Designing a minibinder for a Brevibacillus BC1872 family protein

A tryptophan sits on a helix of the target, a BC1872 family protein from Brevibacillus, in a site that also holds isoleucines, tyrosines and charged side chains. Nobody has measured binding here: every structure and outcome that follows is a computational prediction.

The target sequence is: MTMTEQQIVVTLATKVMGWSKEQIDFLYPAWNPLQNIADAWMIVEKFKTLRETNYLAYLVFYEHIPSSIYAITPRTICDAALEALELVA

The starting binder, a helical miniprotein of 68 residues, is: MSKEEFKQVALQVAFFLEVHAKKAGNIELVEKIEKMSDEELLEFMKEQAKYYPELEEYVKIFEEYLSQ

Predicted starting complex, target first:
Amino acid sequence: MTMTEQQIVVTLATKVMGWSKEQIDFLYPAWNPLQNIADAWMIVEKFKTLRETNYLAYLVFYEHIPSSIYAITPRTICDAALEALELVA
Amino acid sequence: MSKEEFKQVALQVAFFLEVHAKKAGNIELVEKIEKMSDEELLEFMKEQAKYYPELEEYVKIFEEYLSQ
């Protein structure tokens, strides 16, 4: 099953950031964690808050982050987030 | 380098170090890194560059920016 870029952004906005569909329709493509590192850091910060409330999601997220500093990108951050969401769902 | 650009570099370095600390099972270190100032992170990454040579260029970036 392959998600489009827009489907990925909507999923992350709703399932990680807690935003409504209407908010995302207004914000996208200006907010796009697949393309913009600052937006991806918002996702990282949300997962850090899960350390106390959903440790499994936090753990899975960190386990899927690449070990090379050069491979830590907006896309690889988003991919790790999607892996963590799959386990929580 | 702008303040915003530096902030992104600092976040990337900190996250890189946190990922390695987490994979080593050292949650205390993860939490410590999260609370470091830019100056504390610079000193920590200088020490860590012995183990992660890719950090050497980031040390130079930090030294240049923080010396202003």
């Amino acid at each position: 099953m392959t998600m489009t870029e827009q489907q990925i952004v909507v999923t992350l906005a709703t399932k990680v950031m807690g935003w409504s569909k209407e908010q995302i329709d207004f914000l996208y493509p200006a907010w796009n964690p697949l393309q913009n590192i600052a937006d991806a850091w918002m996702i990282v910060e949300k997962f850090k808050t899960l350390r106390e409330t959903n440790y499994l999601a936090y753990l899975v997220f960190y386990e899927h982050i690449p070990s090379s500093i050069y491979a830590i990108t907006p896309r690889t951050i988003c991919d790790a987030a999607l892996e963590a969401l799959e386990l929580v769902a | 380098m702008s303040k915003e650009e530096f902030k992104q570099v600092a976040l990337q370095v900190a996250f890189f170090l946190e990922v390695h600390a987490k994979k080593a099972g050292n949650i205390e270190l993860v939490e410590k890194i999260e609370k470091m100032s830019d100056e504390e992170l610079l000193e920590f990454m200088k020490e860590q560059a012995k183990y992660y040579p890719e950090l050497e260029e980031y040390v130079k970036i930090f030294e240049e920016y923080l010396s202003q």

Each candidate is made from the incumbent, the best design so far, and compared with it.

What does Q8M/F15M do? Both positions lie on the binder's first helix, where Gln8 touches target Ile37 and hydrogen bonds to Trp41, and Phe15 nestles among target Trp41, Val44, Phe61, Tyr62, Ile65 and Ile72. Predicted binding is reduced. Met8 reaches target Ile37, Thr73 and Pro74 but loses the hydrogen bond, while Met15 misses target Trp41 and Phe61. A flexible chain may fill this aromatic pocket less well than a ring, though either mutation could be responsible.

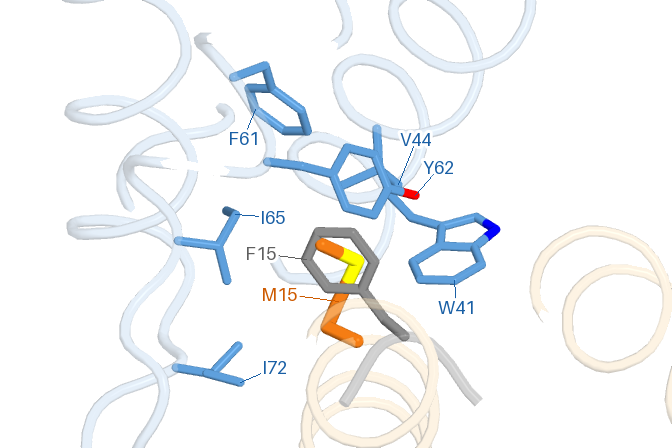
F15M among target Trp41, Phe61 and Tyr62, with the old side chain gray, the new one orange and target residues blue. Here and below, any dashes link polar atoms that lie close in one sampled model; only those that persist from model to model count as bonds in the text.

How does F15R/K22R fare, changing the same pocket residue along with binder Lys22, which lies against target Tyr58, Leu59 and Tyr62? Predicted binding is greatly reduced, and the binder has no reliable placement. Burying a charge in a hydrophobic pocket is a plausible cause.

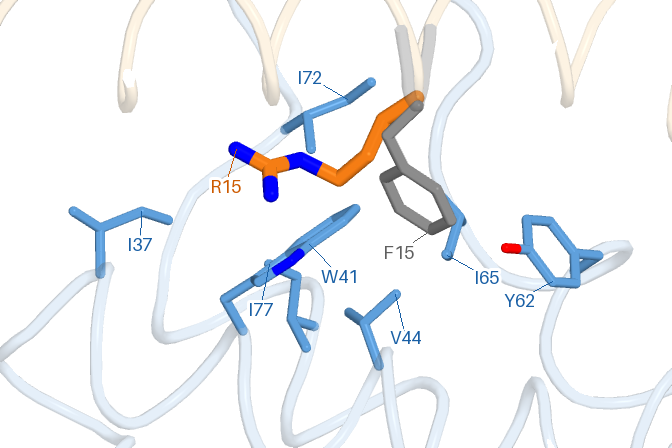
F15R with target Trp41, Val44, Tyr62 and Ile72.

Binder Leu11, on the first helix, rests against target Trp41, so what follows from L11W? The candidate has reduced predicted binding. Trp11 still meets that tryptophan, but binder Gln12 loses its hydrogen bond to the backbone of target Ile72. The larger ring seems to add bulk without finding new partners.

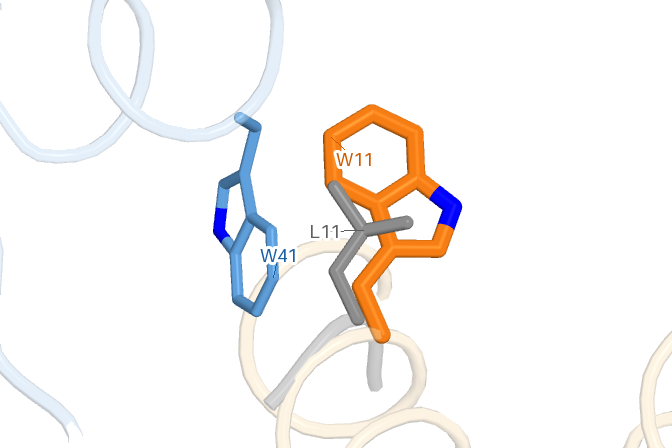
L11W beside target Trp41.

What about E34Q/E54H? Glu34, on the binder's second helix, forms a salt bridge with target Arg51, and Glu54, on its fourth, touches target Ile69 and Tyr70. Predicted binding is sharply reduced, with no trustworthy complex to inspect. Glutamine cannot keep the charge pairing, but that loss cannot be separated from the effect of histidine.

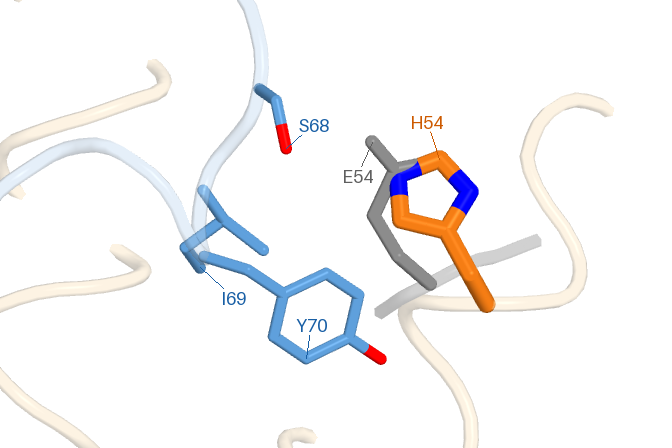
E54H laid onto the incumbent's pose, near target Ser68, Ile69 and Tyr70.

What happens when L11N replaces the leucine against target Trp41 with a small amide? Predicted binding is improved, and this candidate becomes the incumbent. Asn11 keeps the contact, while binder Gln8 gains packing against target Trp41 and binder Gln12 against target Ile37. Some polar links disappear, including the salt bridge from binder Glu31 to target Arg51, so the contacts do not clearly explain the gain.

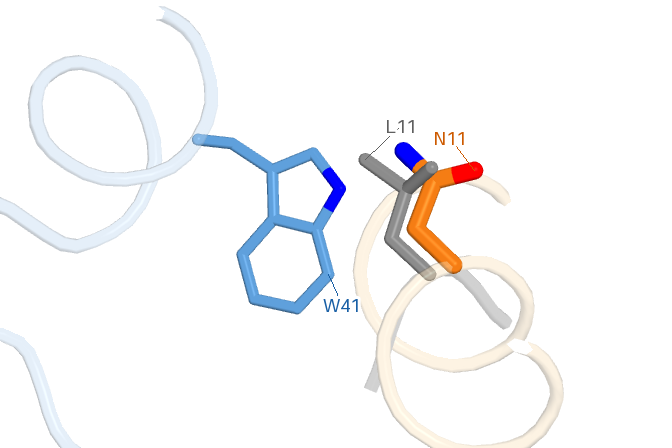
L11N beside target Trp41.

Where does N11Y/K23R lead? Binder Asn11 touches target Trp41, and Lys23, farther along the same helix, touches target Glu63 and hydrogen bonds to the backbone of Ile65. The pair improves predicted binding, and both mutations carry forward. Tyr11 spans target Trp41, Val44 and Glu45, hydrogen bonding to the glutamate. Arg23 bonds to the backbone of target Tyr62, Glu63 and Ile65, as suits a broad guanidinium group rich in donors. Either or both may account for the gain.

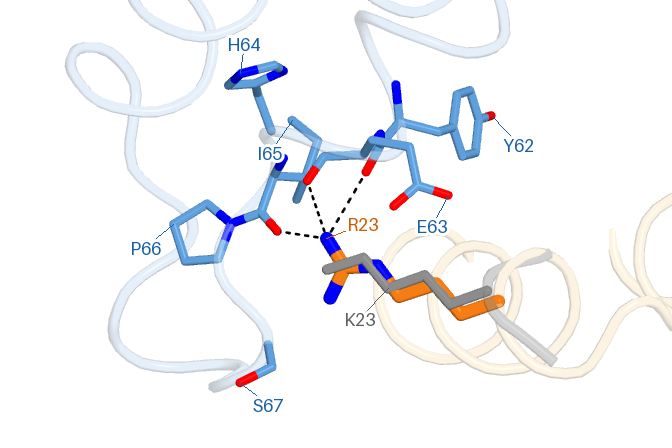
K23R alongside the target stretch from Tyr62 to Ser67.

What comes of Q12R/F15K? Binder Gln12 touches target Trp41 and Ile69 and hydrogen bonds to the backbone of Ile69 and Ile72, while binder Phe15 fills the pocket. The result is a large reduction in predicted binding and an uncertain arrangement of the chains. Positive charges probably pay heavily to shed water against so nonpolar a surface.

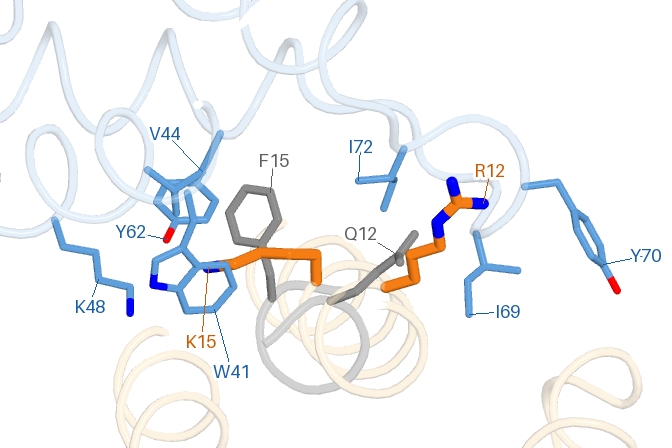
Q12R/F15K with target Trp41, Tyr62, Ile69 and Ile72.

How does Y11W/F15A turn out, enlarging the residue against target Trp41, Val44 and Glu45 while shrinking the one in the pocket? Predicted binding is much reduced, and no dependable complex emerges. Alanine presumably leaves a cavity that a bigger ring one helical turn away cannot fill.

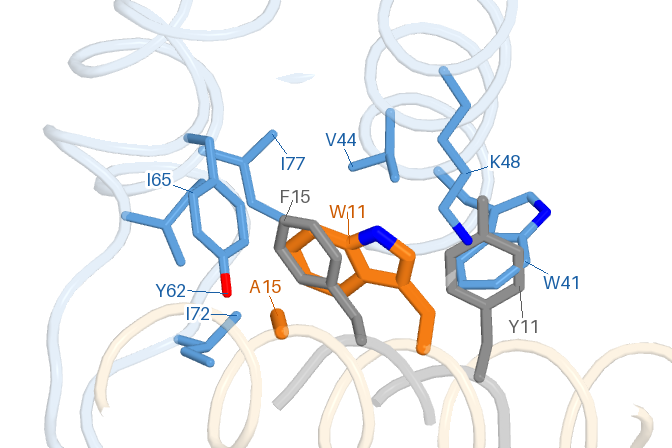
Y11W/F15A with target Trp41, Val44, Tyr62 and Ile65.

The binder's own Tyr58, on its fourth helix, leans on target Ile69, so what does Y58V change? It reduces predicted binding. Valine only grazes that isoleucine, although binder Val13 now meets it. The aromatic side chain's reach probably helps cover this part of the target.

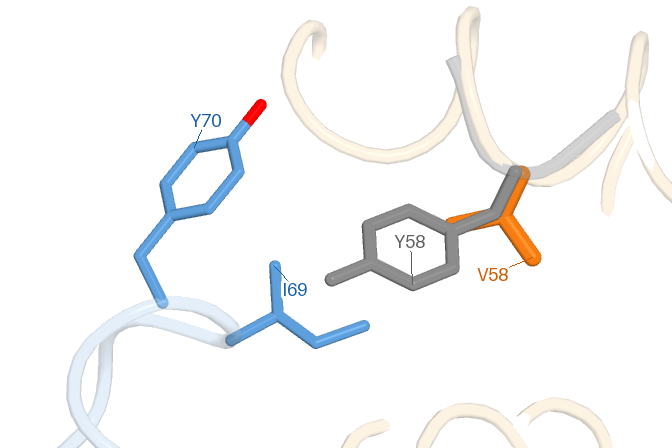
Binder mutation Y58V near target Ile69 and Tyr70.

What is the effect of F15W/F16Q, altering the pocket residue and its neighbor, which lies against target Ser68, Ile69 and Ile72? Predicted binding is strongly reduced, leaving the binder's position unresolved. Tryptophan may crowd the pocket, glutamine may give up useful hydrophobic packing, or both.

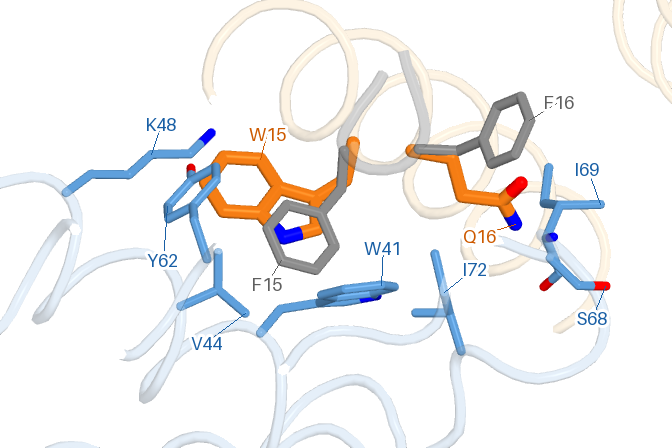
F15W/F16Q laid onto the incumbent's pose, with target Trp41, Tyr62, Ile69 and Ile72.

What if Y11F removes just the hydroxyl from the tyrosine that meets target Trp41, Val44 and Glu45? Predicted binding is reduced. Phe11 retains only the tryptophan contact, and the hydrogen bond to the glutamate is gone. Together with asparagine's advantage over leucine, this suggests that a polar tip suits the position.

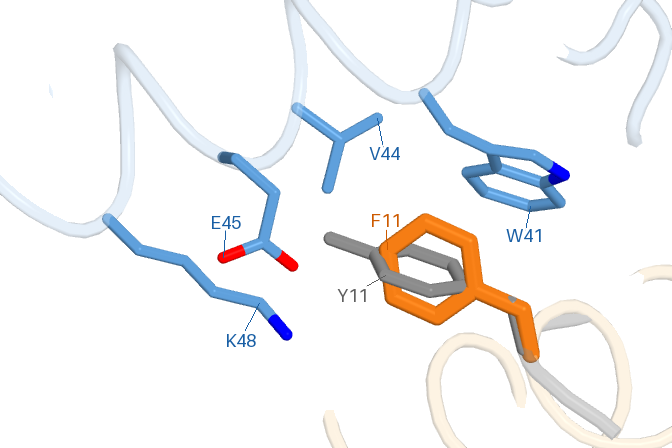
Y11F with target Trp41, Val44 and Glu45.

How does Y11W/V19L compare, changing that same tyrosine and binder Val19, a first-helix residue against target Tyr62 and Ile65? Here predicted binding is greatly reduced. Leu19 keeps the valine's partners, while Trp11 touches target Ile37, Trp41 and Val44 but not Glu45. Binder Gln8 loses its hydrogen bond to target Trp41, and binder Gln12 its packing there. The bulky indole may displace its neighbors, though leucine could contribute too.

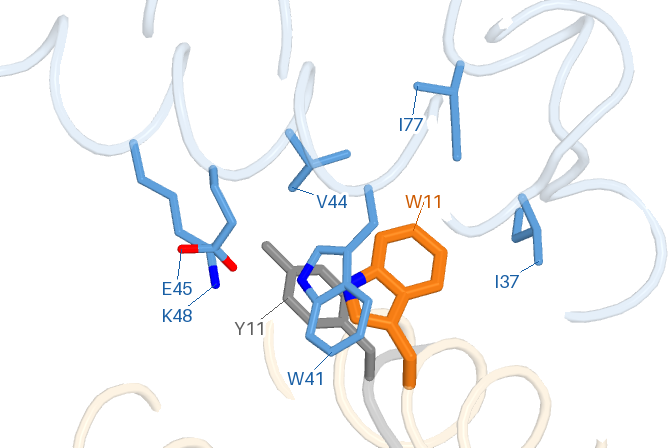
Y11W with target Ile37, Trp41, Val44 and Glu45.

What does Q12V/R23V bring? Both original residues hydrogen bond to the target's backbone, binder Gln12 at Ile69 and Ile72, and binder Arg23 at Tyr62, Glu63 and Ile65. Predicted binding is steeply reduced, and the modelled placement is unreliable. Valine's short side chain can make none of those bonds, and its branching near the backbone may also weaken the helix.

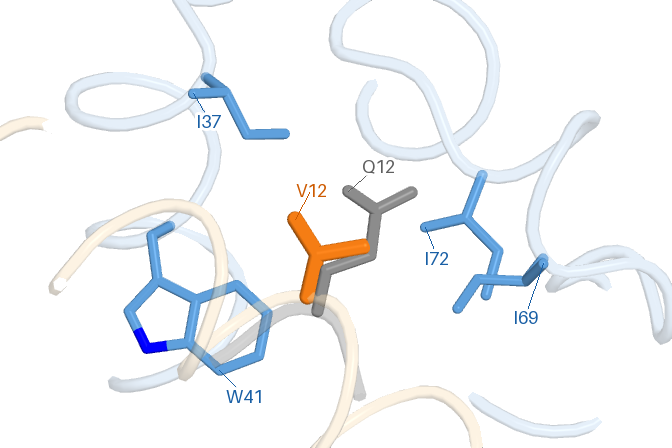
Q12V with target Ile37, Trp41, Ile69 and Ile72.

And F16H/I27W? Binder Phe16 covers target Ser68, Ile69 and Ile72, whereas Ile27, on the binder's second helix, only brushes target Tyr55. This candidate shows much reduced predicted binding and no credible docked arrangement. Histidine may be too polar for the isoleucines, but the added tryptophan cannot be excluded as a cause.

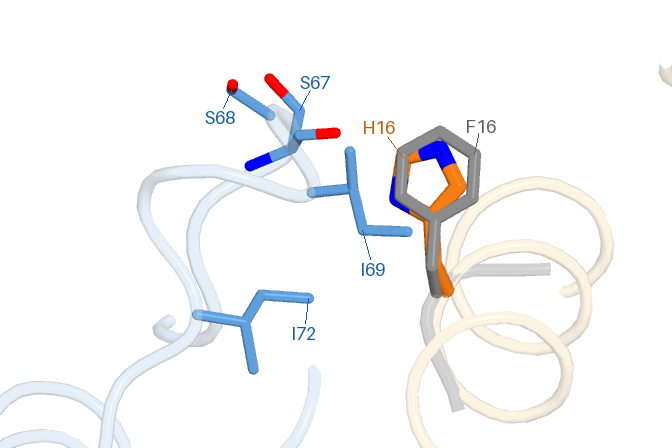
F16H with target Ser67, Ser68, Ile69 and Ile72.

What results from V13P/E18Y in the first helix, where binder Val13 lightly touches target Ile69 and binder Glu18 forms a salt bridge with target Lys48? Predicted binding is reduced by a wide margin, and the new contacts cannot be read with confidence. Proline tends to disrupt a helix and tyrosine lacks the negative charge, so either could be at fault.

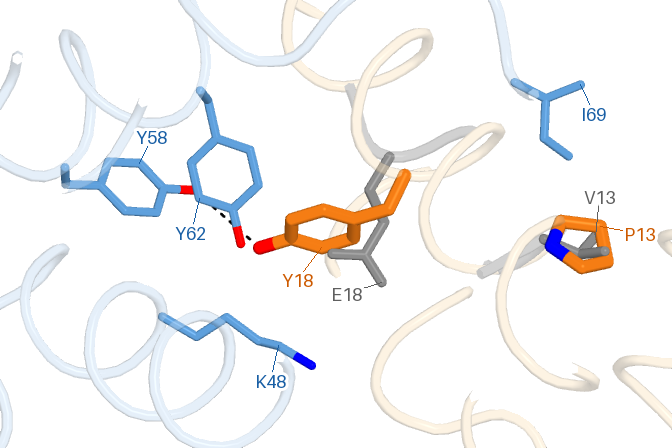
V13P/E18Y with target Lys48, Tyr58, Tyr62 and Ile69.

How does Y11M do, putting a flexible chain where tyrosine meets target Trp41, Val44 and Glu45? The mutation reduces predicted binding. Like phenylalanine, methionine keeps only the tryptophan contact, which again hints at the value of a polar tip. A new hydrogen bond from binder Glu18 to target Tyr62 apparently does not compensate.

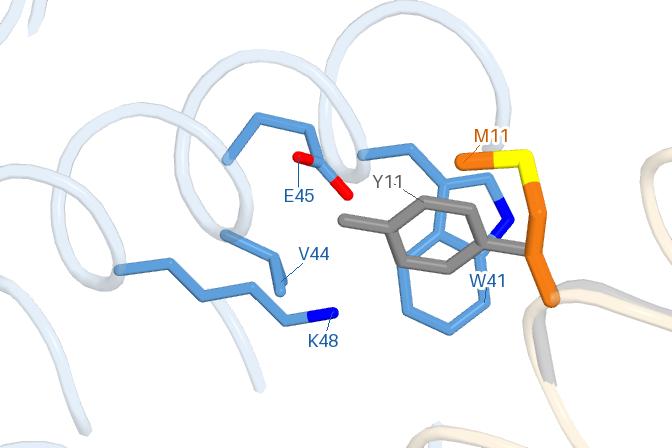
Y11M with target Trp41, Val44 and Glu45.

What happens with Q8N/Q12L? Binder Gln8 now touches target Ile37 and Ala38 and hydrogen bonds to Trp41, while binder Gln12 touches target Trp41 and Ile69 and bonds to the backbone of Ile69 and Ile72. Predicted binding is improved, and both mutations are kept. Asn8 preserves the contact with target Ile37 and the bond to Trp41. Leu12 gives up the backbone bonds and settles against target Trp41, Ile69 and Ile72. Leucine may better match these nonpolar neighbors, although neither mutation is tested alone.

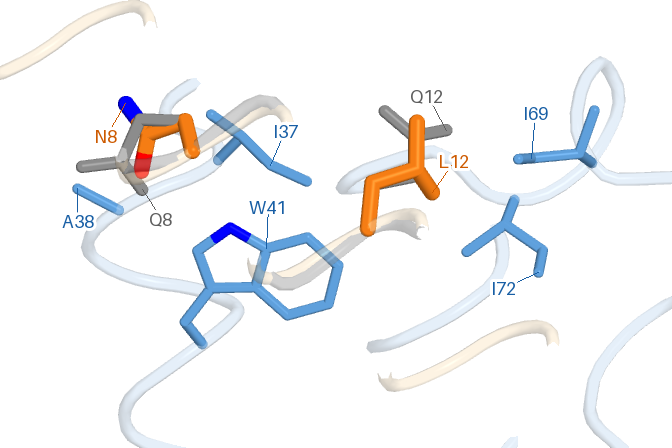
Q8N/Q12L with target Ile37, Ala38, Trp41, Ile69 and Ile72.

The best design overall carries Q8N/L11Y/Q12L/K23R relative to the start, with greatly improved predicted binding and a confidently modelled interface.

Its sequence is: MSKEEFKNVAYLVAFFLEVHAKRAGNIELVEKIEKMSDEELLEFMKEQAKYYPELEEYVKIFEEYLSQ

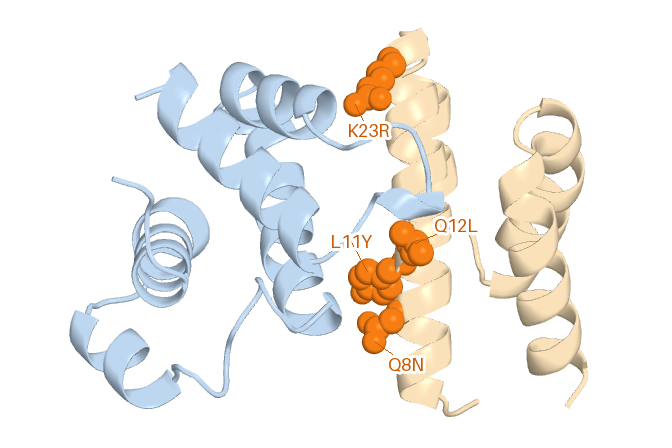
The whole final complex, with the target pale blue, the binder pale orange and side chains that differ from the start as orange spheres.

The predictions favor a binder whose first helix lays a hydrophobic face across the site. Phe15 fills the pocket lined by target Trp41, Phe61 and Tyr62, flanked by binder Leu12 and Phe16 against target Ile69 and Ile72, and binder Val19 against target Tyr62 and Ile65. From the fourth helix, binder Tyr58 covers target Ile69 better than valine does.

Around that face, the favored side chains are polar: an amide at binder position 8 for target Trp41, arginine at 23 for the target's backbone, and glutamates at 18 and 34 for target Lys48 and Arg51. These preferences rest on paired mutations and modelled contacts. At binder position 11, tyrosine directly outperforms phenylalanine and methionine, although its bond to target Glu45 is absent from the final model and may not be the whole explanation.

The predictions argue against replacing binder Phe15, since every candidate that does so fares worse, albeit always alongside another mutation. They also disfavor tryptophan at position 11 and, with less certainty about the individual causes, charged or polar replacements in the hydrophobic face, proline within the first helix, and removing the glutamates at binder positions 18, 34 and 54.